The target is the FAD assembly factor SdhE from Alphaproteobacteria.

Target sequence: MGNSKEKKIKKLIFRSMHRGTKEMDIILGNFANKYLHNFSDDELNEFATILEIPDDILFNWYMKKSNIPEIYKTKILKLIMNFKVAS

Starting nanobody, numbered sequentially along the chain: QVQLAESGGGLVQPGGSLRLSCSASGGDFDLFAAGWYRQAPGKQRELVASIFGITNVVTNYADSVKGRFTISRDNVEKRVYLEMNNLKPEDTAVYYCNAFINNRDYWGQGTQVTVSS

All structures and effects described here are computed predictions, and no binding has been measured.

## Mutant 1: F52L

With F52L in the binder's CDR2, the modelled interface improves. The phenylalanine lies against target T49, I50, Y72 and T74, whereas leucine keeps only Y72. Elsewhere, binder Y37 gains a hydrogen bond to target E70, and binder N56 settles against target A48. The smaller hydrophobic side chain may let its neighbours seat better. This mutant becomes the working design.

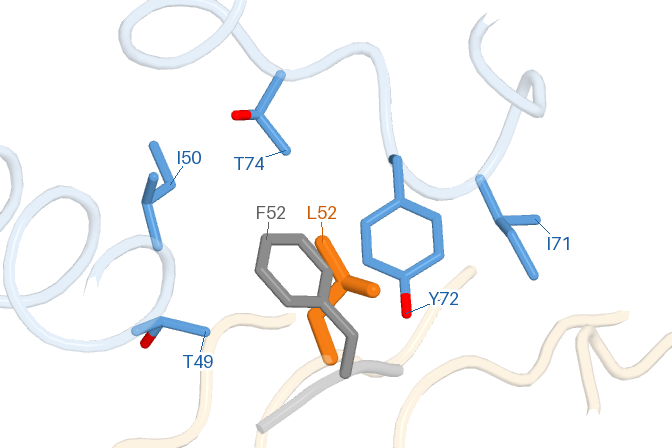
F52L near target T49, I50, I71, Y72 and T74, with the old side chain gray, the new one orange and target residues blue. In every panel, a dashed line is a polar contact in that particular model; the discussion ignores those that don't recur across predictions.

## Mutant 2: A34L and L52Y

Pairing A34L in CDR1 with L52Y leaves predicted binding about the same. Binder residue 34 only grazes target I71 in either form. The tyrosine keeps target Y72, reaches T49 and T74, and hydrogen-bonds to T74, while binder L47 picks up target I71. However, the contacts that Y37 and N56 gained with F52L disappear, as does N56's backbone bond to target T49. Gains and losses appear to cancel, and neither replacement is kept.

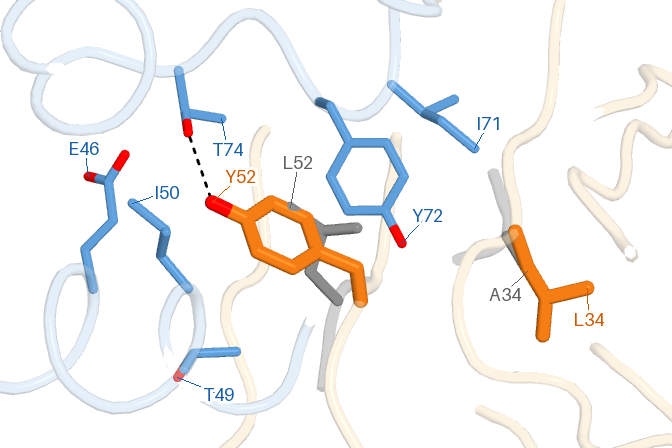
L52Y and A34L with target T49, I71, Y72 and T74.

## Mutant 3: F32G and A33R

The CDR1 replacements F32G and A33R are predicted to destabilize the complex severely. In the working design, F32 rests on target E52, I53 and Y72, and A33 on target I71 and Y72. The mutant cannot be placed reliably. Glycine may loosen the loop, or a long, charged arginine may not fit the hydrophobic spot that alanine occupies. Both are discarded.

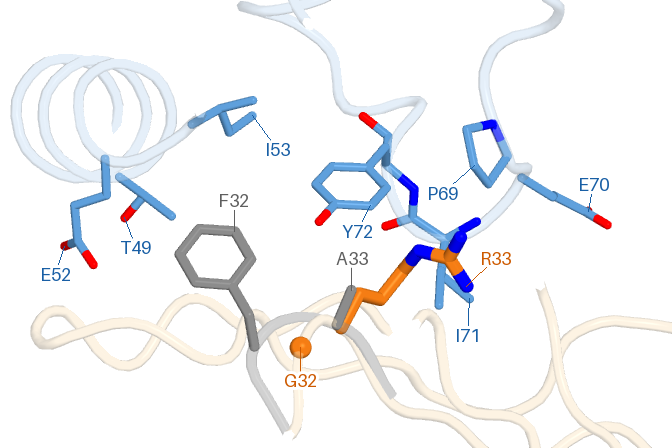
A33R and F32G laid onto the earlier design's pose, near target E52, I53, I71 and Y72.

## Mutant 4: I54L and N103G

I54L in CDR2 and N103G in CDR3 are expected to make little difference. Binder residue 54 hydrogen-bonds to target E52 through its backbone, which leucine does equally well. Glycine gives up N103's faint contact with target I57. Binder F100 gains target W61, but Y37 loses its bond to target E70. The working design is unchanged.

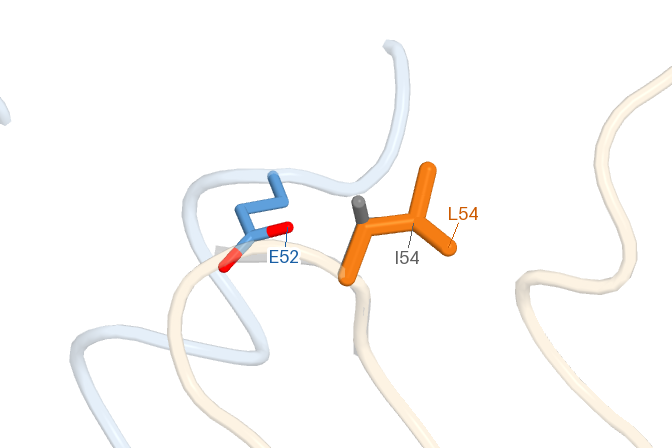
I54L beside target E52.

## Mutant 5: S50Q and N56R

The mutant carrying S50Q and N56R, both in CDR2, is predicted to bind more weakly. Beforehand, S50 sits against target I71, while N56 lies on target A48 and T49 and makes backbone hydrogen bonds to T49 and E52. Afterwards, the binding position is uncertain. Both new side chains are longer and could crowd a close fit, but their effects cannot be separated. Neither is retained.

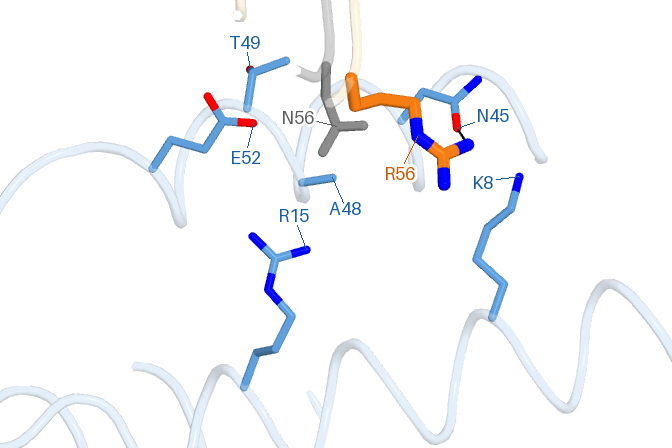
N56R with target N45, A48, T49 and E52.

## Mutant 6: F32P and V58M

F32P in CDR1 together with V58M in CDR2 is predicted to stabilize the complex. Proline surrenders the phenylalanine's packing on target E52 and I53 and only brushes Y72. Methionine keeps valine's contact with target E46 and reaches T74 in place of T49.

The surrounding contacts shift too. Binder F100 gains target W61, and binder N103 packs against target I57. Binder Y37 moves its hydrogen bond from target E70 to the backbone of I71, although both Y37 and A33 stop packing on I71. Proline may stiffen the loop and methionine's reach may suit the surface, but neither is tested alone. Both enter the working design.

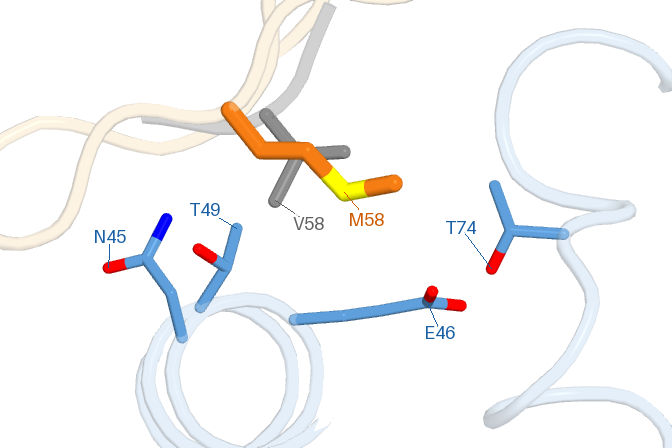
V58M among target N45, E46, T49 and T74.

## Mutant 7: P32L and L52A

With P32L and L52A, the modelled interface deteriorates sharply. Binder P32 lightly touches target Y72 and binder L52 packs against it, but no dependable arrangement emerges once they are replaced. Alanine removes hydrophobic bulk beside that ring, and leucine at 32 may alter the shape of CDR1. The pair is set aside.

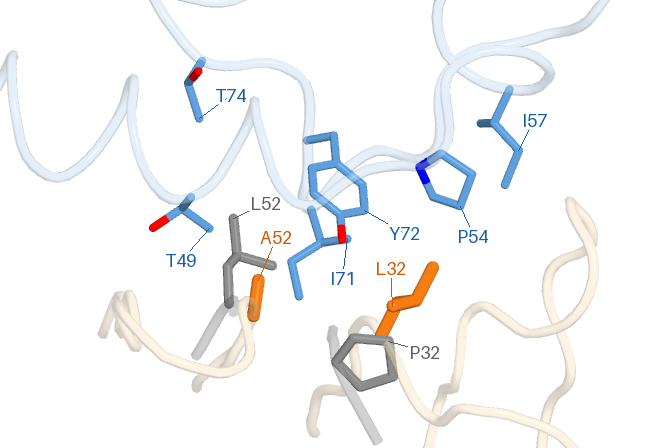
L52A and P32L near target T49, P54, I57, I71 and Y72.

## Mutant 8: T55I and N103G

Combining T55I in CDR2 with N103G gives a mutant that is expected to be a stronger binder. Residue 55 keeps its backbone bond to target E52, and residue 103 retreats to a glancing contact with target I57. Binder Y37, L47 and L52 all gain packing on target I71, while Y37 loses its bond to that residue's backbone.

Better burial of this hydrophobic isoleucine is a plausible, indirect source of the gain. N103G was neutral alongside I54L, which hints at a role for T55I, but the background has changed since then. Both replacements join the working design.

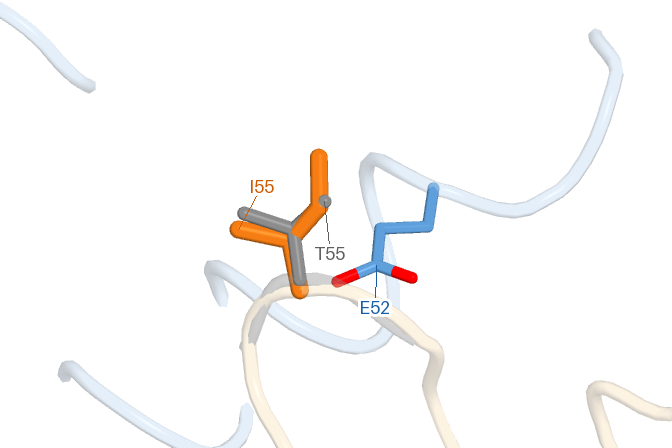
T55I beside target E52.

## Mutant 9: L52A and I55V

L52A and I55V, both in CDR2, are expected to hurt. Valine preserves the backbone bond to target E52. Alanine still meets target Y72 but loses I71, as do binder Y37 and L47. New contacts from binder A33 to target I71 and from binder M58 to target T49 apparently do not compensate. The likelier cause is that alanine is too short to complete the packing around I71. The working design keeps L52 and I55.

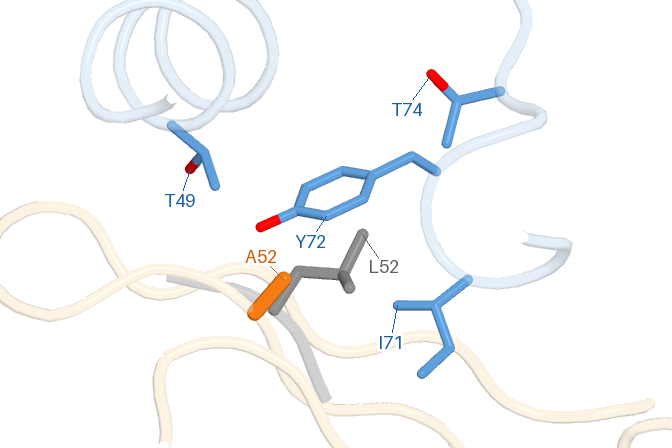
L52A with target T49, I71, Y72 and T74.

## Mutant 10: F100Y and N102R

In CDR3, F100Y and N102R leave the predicted stability of the complex essentially unchanged. Tyrosine retains phenylalanine's packing on target W61, P69 and Y72 but loses I57. Arginine just reaches target I57, whereas the asparagine has no consistent partner. The site seems to accept either ring, and neither replacement is adopted.

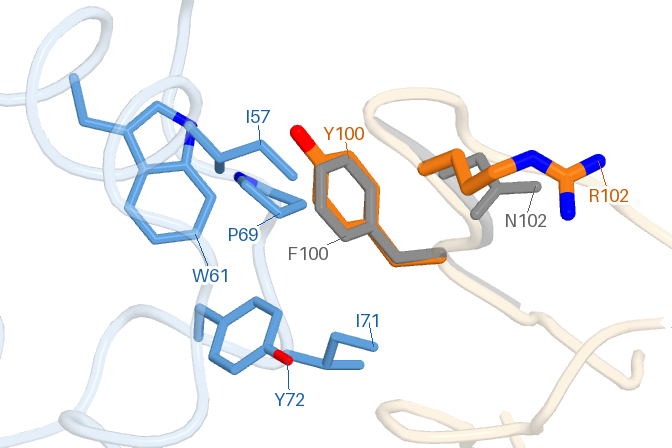
F100Y and N102R near target I57, W61, P69 and Y72.

## Mutant 11: I54L

On its own, I54L has no clear effect on the modelled interface. The backbone hydrogen bond to target E52 persists, as expected for a contact that does not use the side chain. Isoleucine stays.

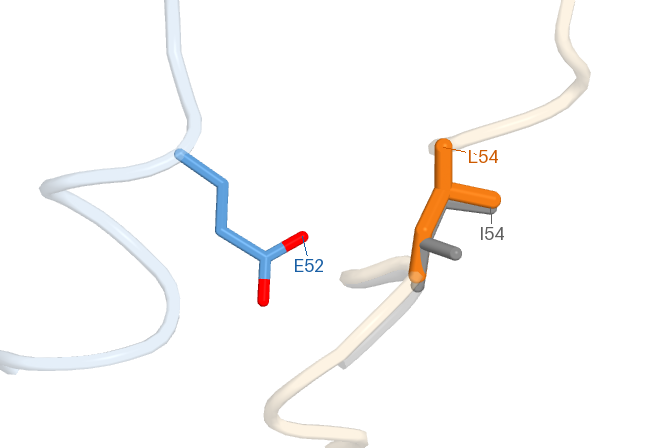
I54L next to target E52.

## Mutant 12: M58R and N98L

M58R in CDR2 with N98L in CDR3 is predicted to make binding much weaker. Arginine keeps target E46, abandons T74, and forms a salt bridge and a hydrogen bond with target D42, the latter to its backbone. Leucine turns a marginal contact with target I71 into packing.

Meanwhile, binder L47 loses target I71, and binder V57 loses its backbone bond to target N45. The new contacts may come at the price of displacing CDR2, and an exposed salt bridge often repays little because it competes with water. Either replacement could be responsible, and both are dropped.

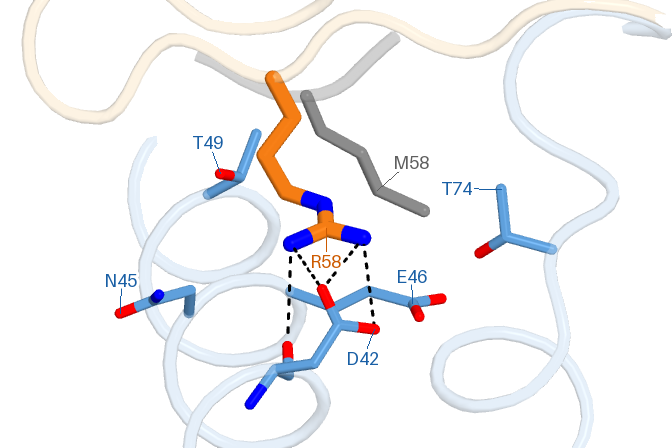
M58R with target D42, N45, E46 and T74.

## Mutant 13: P32L and A33Y

The CDR1 mutant P32L with A33Y is expected to be a far weaker binder. In the working design, A33 packs on target Y72 and P32 skims it, but the mutant has no well-defined binding position. A tyrosine may be too large for alanine's space. P32L is also suspect, since it appeared in mutant 7, which fared worse than the other L52A mutant. The working design stands.

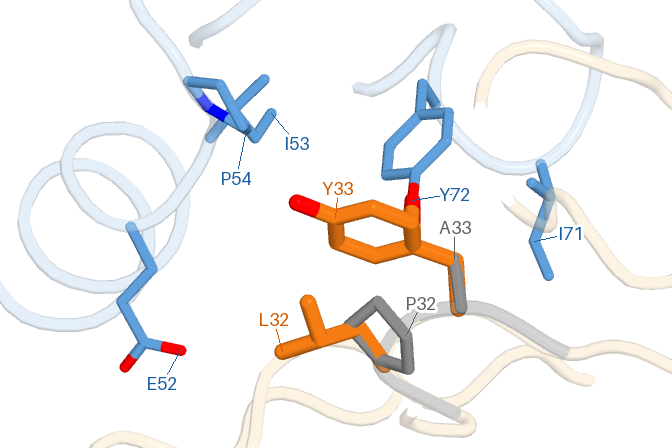
A33Y and P32L near target E52, I53, P54, I71 and Y72.

## Mutant 14: R104V

Predicted binding is much the same after R104V in CDR3. Neither side chain makes a lasting contact with the target, so the lost charge probably matters little to the interface. Arginine remains.

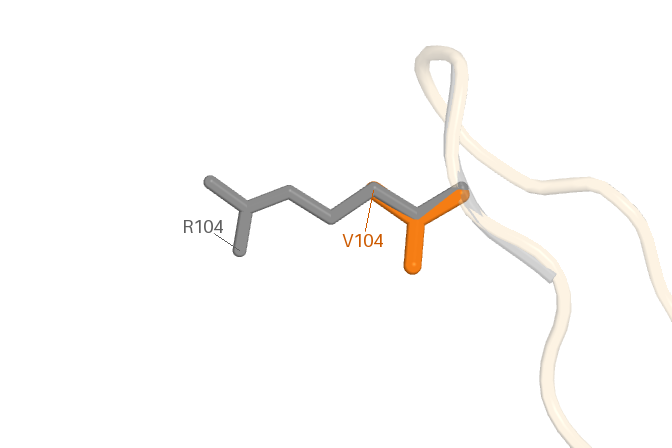
R104V, with no target residue close enough to be drawn.

## Mutant 15: I55R and F100Y

I55R with F100Y is expected neither to help nor to hurt. Even a charged side chain at binder position 55 leaves the backbone bond to target E52 intact, and no salt bridge appears. Y100 again holds target W61, P69 and Y72 without I57. Position 55 therefore seems not to require a hydrophobic residue. Neither replacement is carried forward.

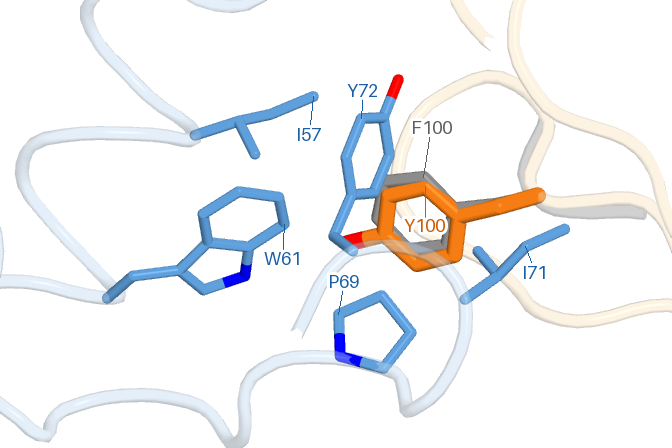
F100Y with target I57, W61, P69 and Y72.

## Mutant 16: A34T and F100M

The modelled interface deteriorates greatly with A34T in CDR1 and F100M in CDR3. Residue 34 still only grazes target I71, and methionine keeps target W61, P69 and Y72 while losing I57. Tyrosine loses the same contact without penalty, so the contacts alone do not explain the result. A flat aromatic ring may fit these target rings better than a flexible chain, although a contribution from A34T cannot be excluded. Both are left out.

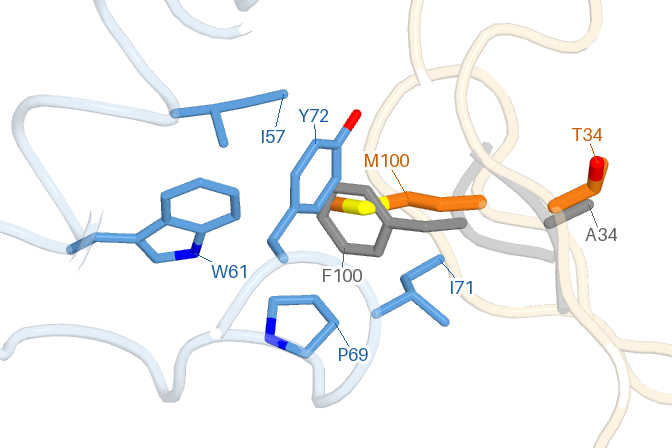
F100M and A34T near target I57, W61, P69, I71 and Y72.

## Mutant 17: A33L and F100W

A33L in CDR1 and F100W in CDR3 are predicted to destabilize the complex substantially. Binder A33 and F100 both lie against target Y72, with F100 also covering I57, W61 and P69. With both enlarged, the prediction settles on no convincing complex. Overfilling the space around Y72 is a reasonable explanation, and the working design keeps the smaller residues.

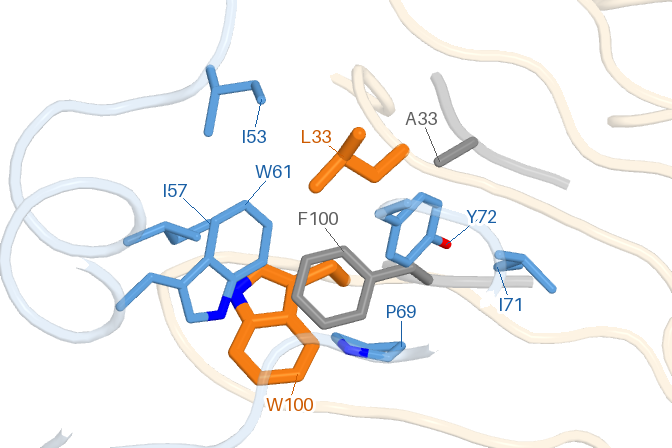
F100W and A33L with target I53, I57, W61, P69 and Y72.

## Mutant 18: G35R and L52F

With G35R in CDR1 and L52F in CDR2, the nanobody is predicted to bind far more weakly. G35 sits just within reach of target I71, and L52 packs on I71 and Y72. The mutant's placement is unreliable. Since position 52 accommodates phenylalanine in the starting design and tyrosine in mutant 2, suspicion falls mainly on the bulky, charged arginine. Neither replacement is kept.

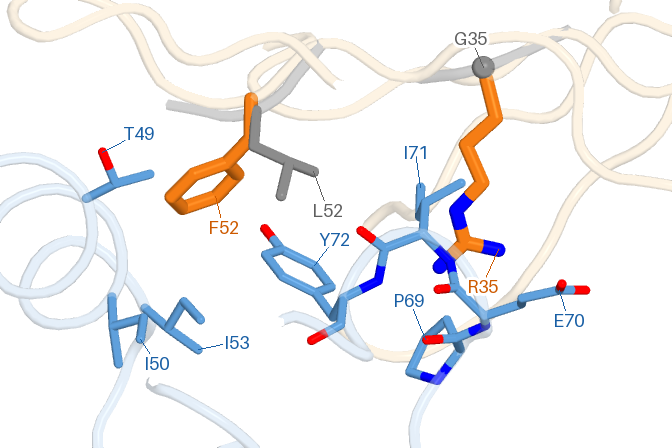
L52F and G35R laid onto the earlier design's pose, near target T49, E70, I71 and Y72.

## What the predictions favor

The best design overall is mutant 8, which carries F32P, F52L, T55I, V58M and N103G. It is predicted to bind much more tightly than the starting nanobody, with moderate confidence in the modelled interface.

Final sequence: QVQLAESGGGLVQPGGSLRLSCSASGGDFDLPAAGWYRQAPGKQRELVASILGIINVMTNYADSVKGRFTISRDNVEKRVYLEMNNLKPEDTAVYYCNAFINGRDYWGQGTQVTVSS

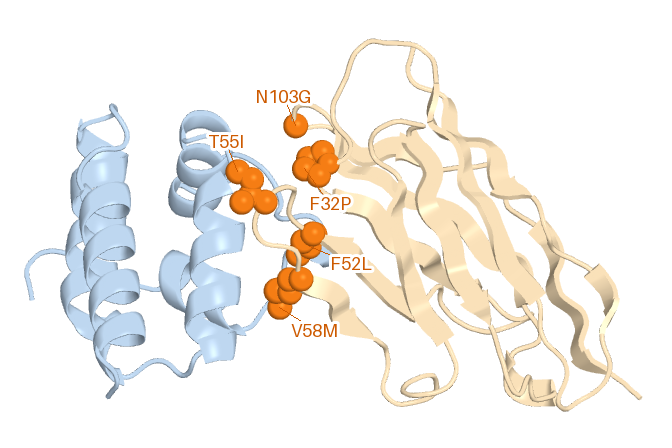
The final complex, with the target pale blue, the binder pale orange and side chains that differ from the start shown as orange spheres.

The predictions favor close, mostly hydrophobic packing around target I71 and Y72. Binder Y37, L47, S50 and L52 surround I71, while A33, L52 and F100 meet Y72. Leucine is preferred at 52, where phenylalanine does less well and alanine appears too small. Position 100 is best served by phenylalanine or tyrosine against target W61, P69 and Y72.

CDR2 supplies the other anchor, through backbone hydrogen bonds from binder residues 54 to 57 to the target helix bearing N45, T49 and E52. The side chains tried at 54 and 55 all preserve the bonds to E52. Methionine at 58, spanning target E46 and T74, is favored in combination with proline at 32.

The predictions argue for keeping binder A33, G35, S50 and N56 compact and against leucine at 32, methionine or tryptophan at 100, and arginine at 58, although all of this evidence comes from paired replacements. They give no reason to pursue an extra hydrogen bond or salt bridge at the expense of the packing on target I71 or the CDR2 backbone bonds.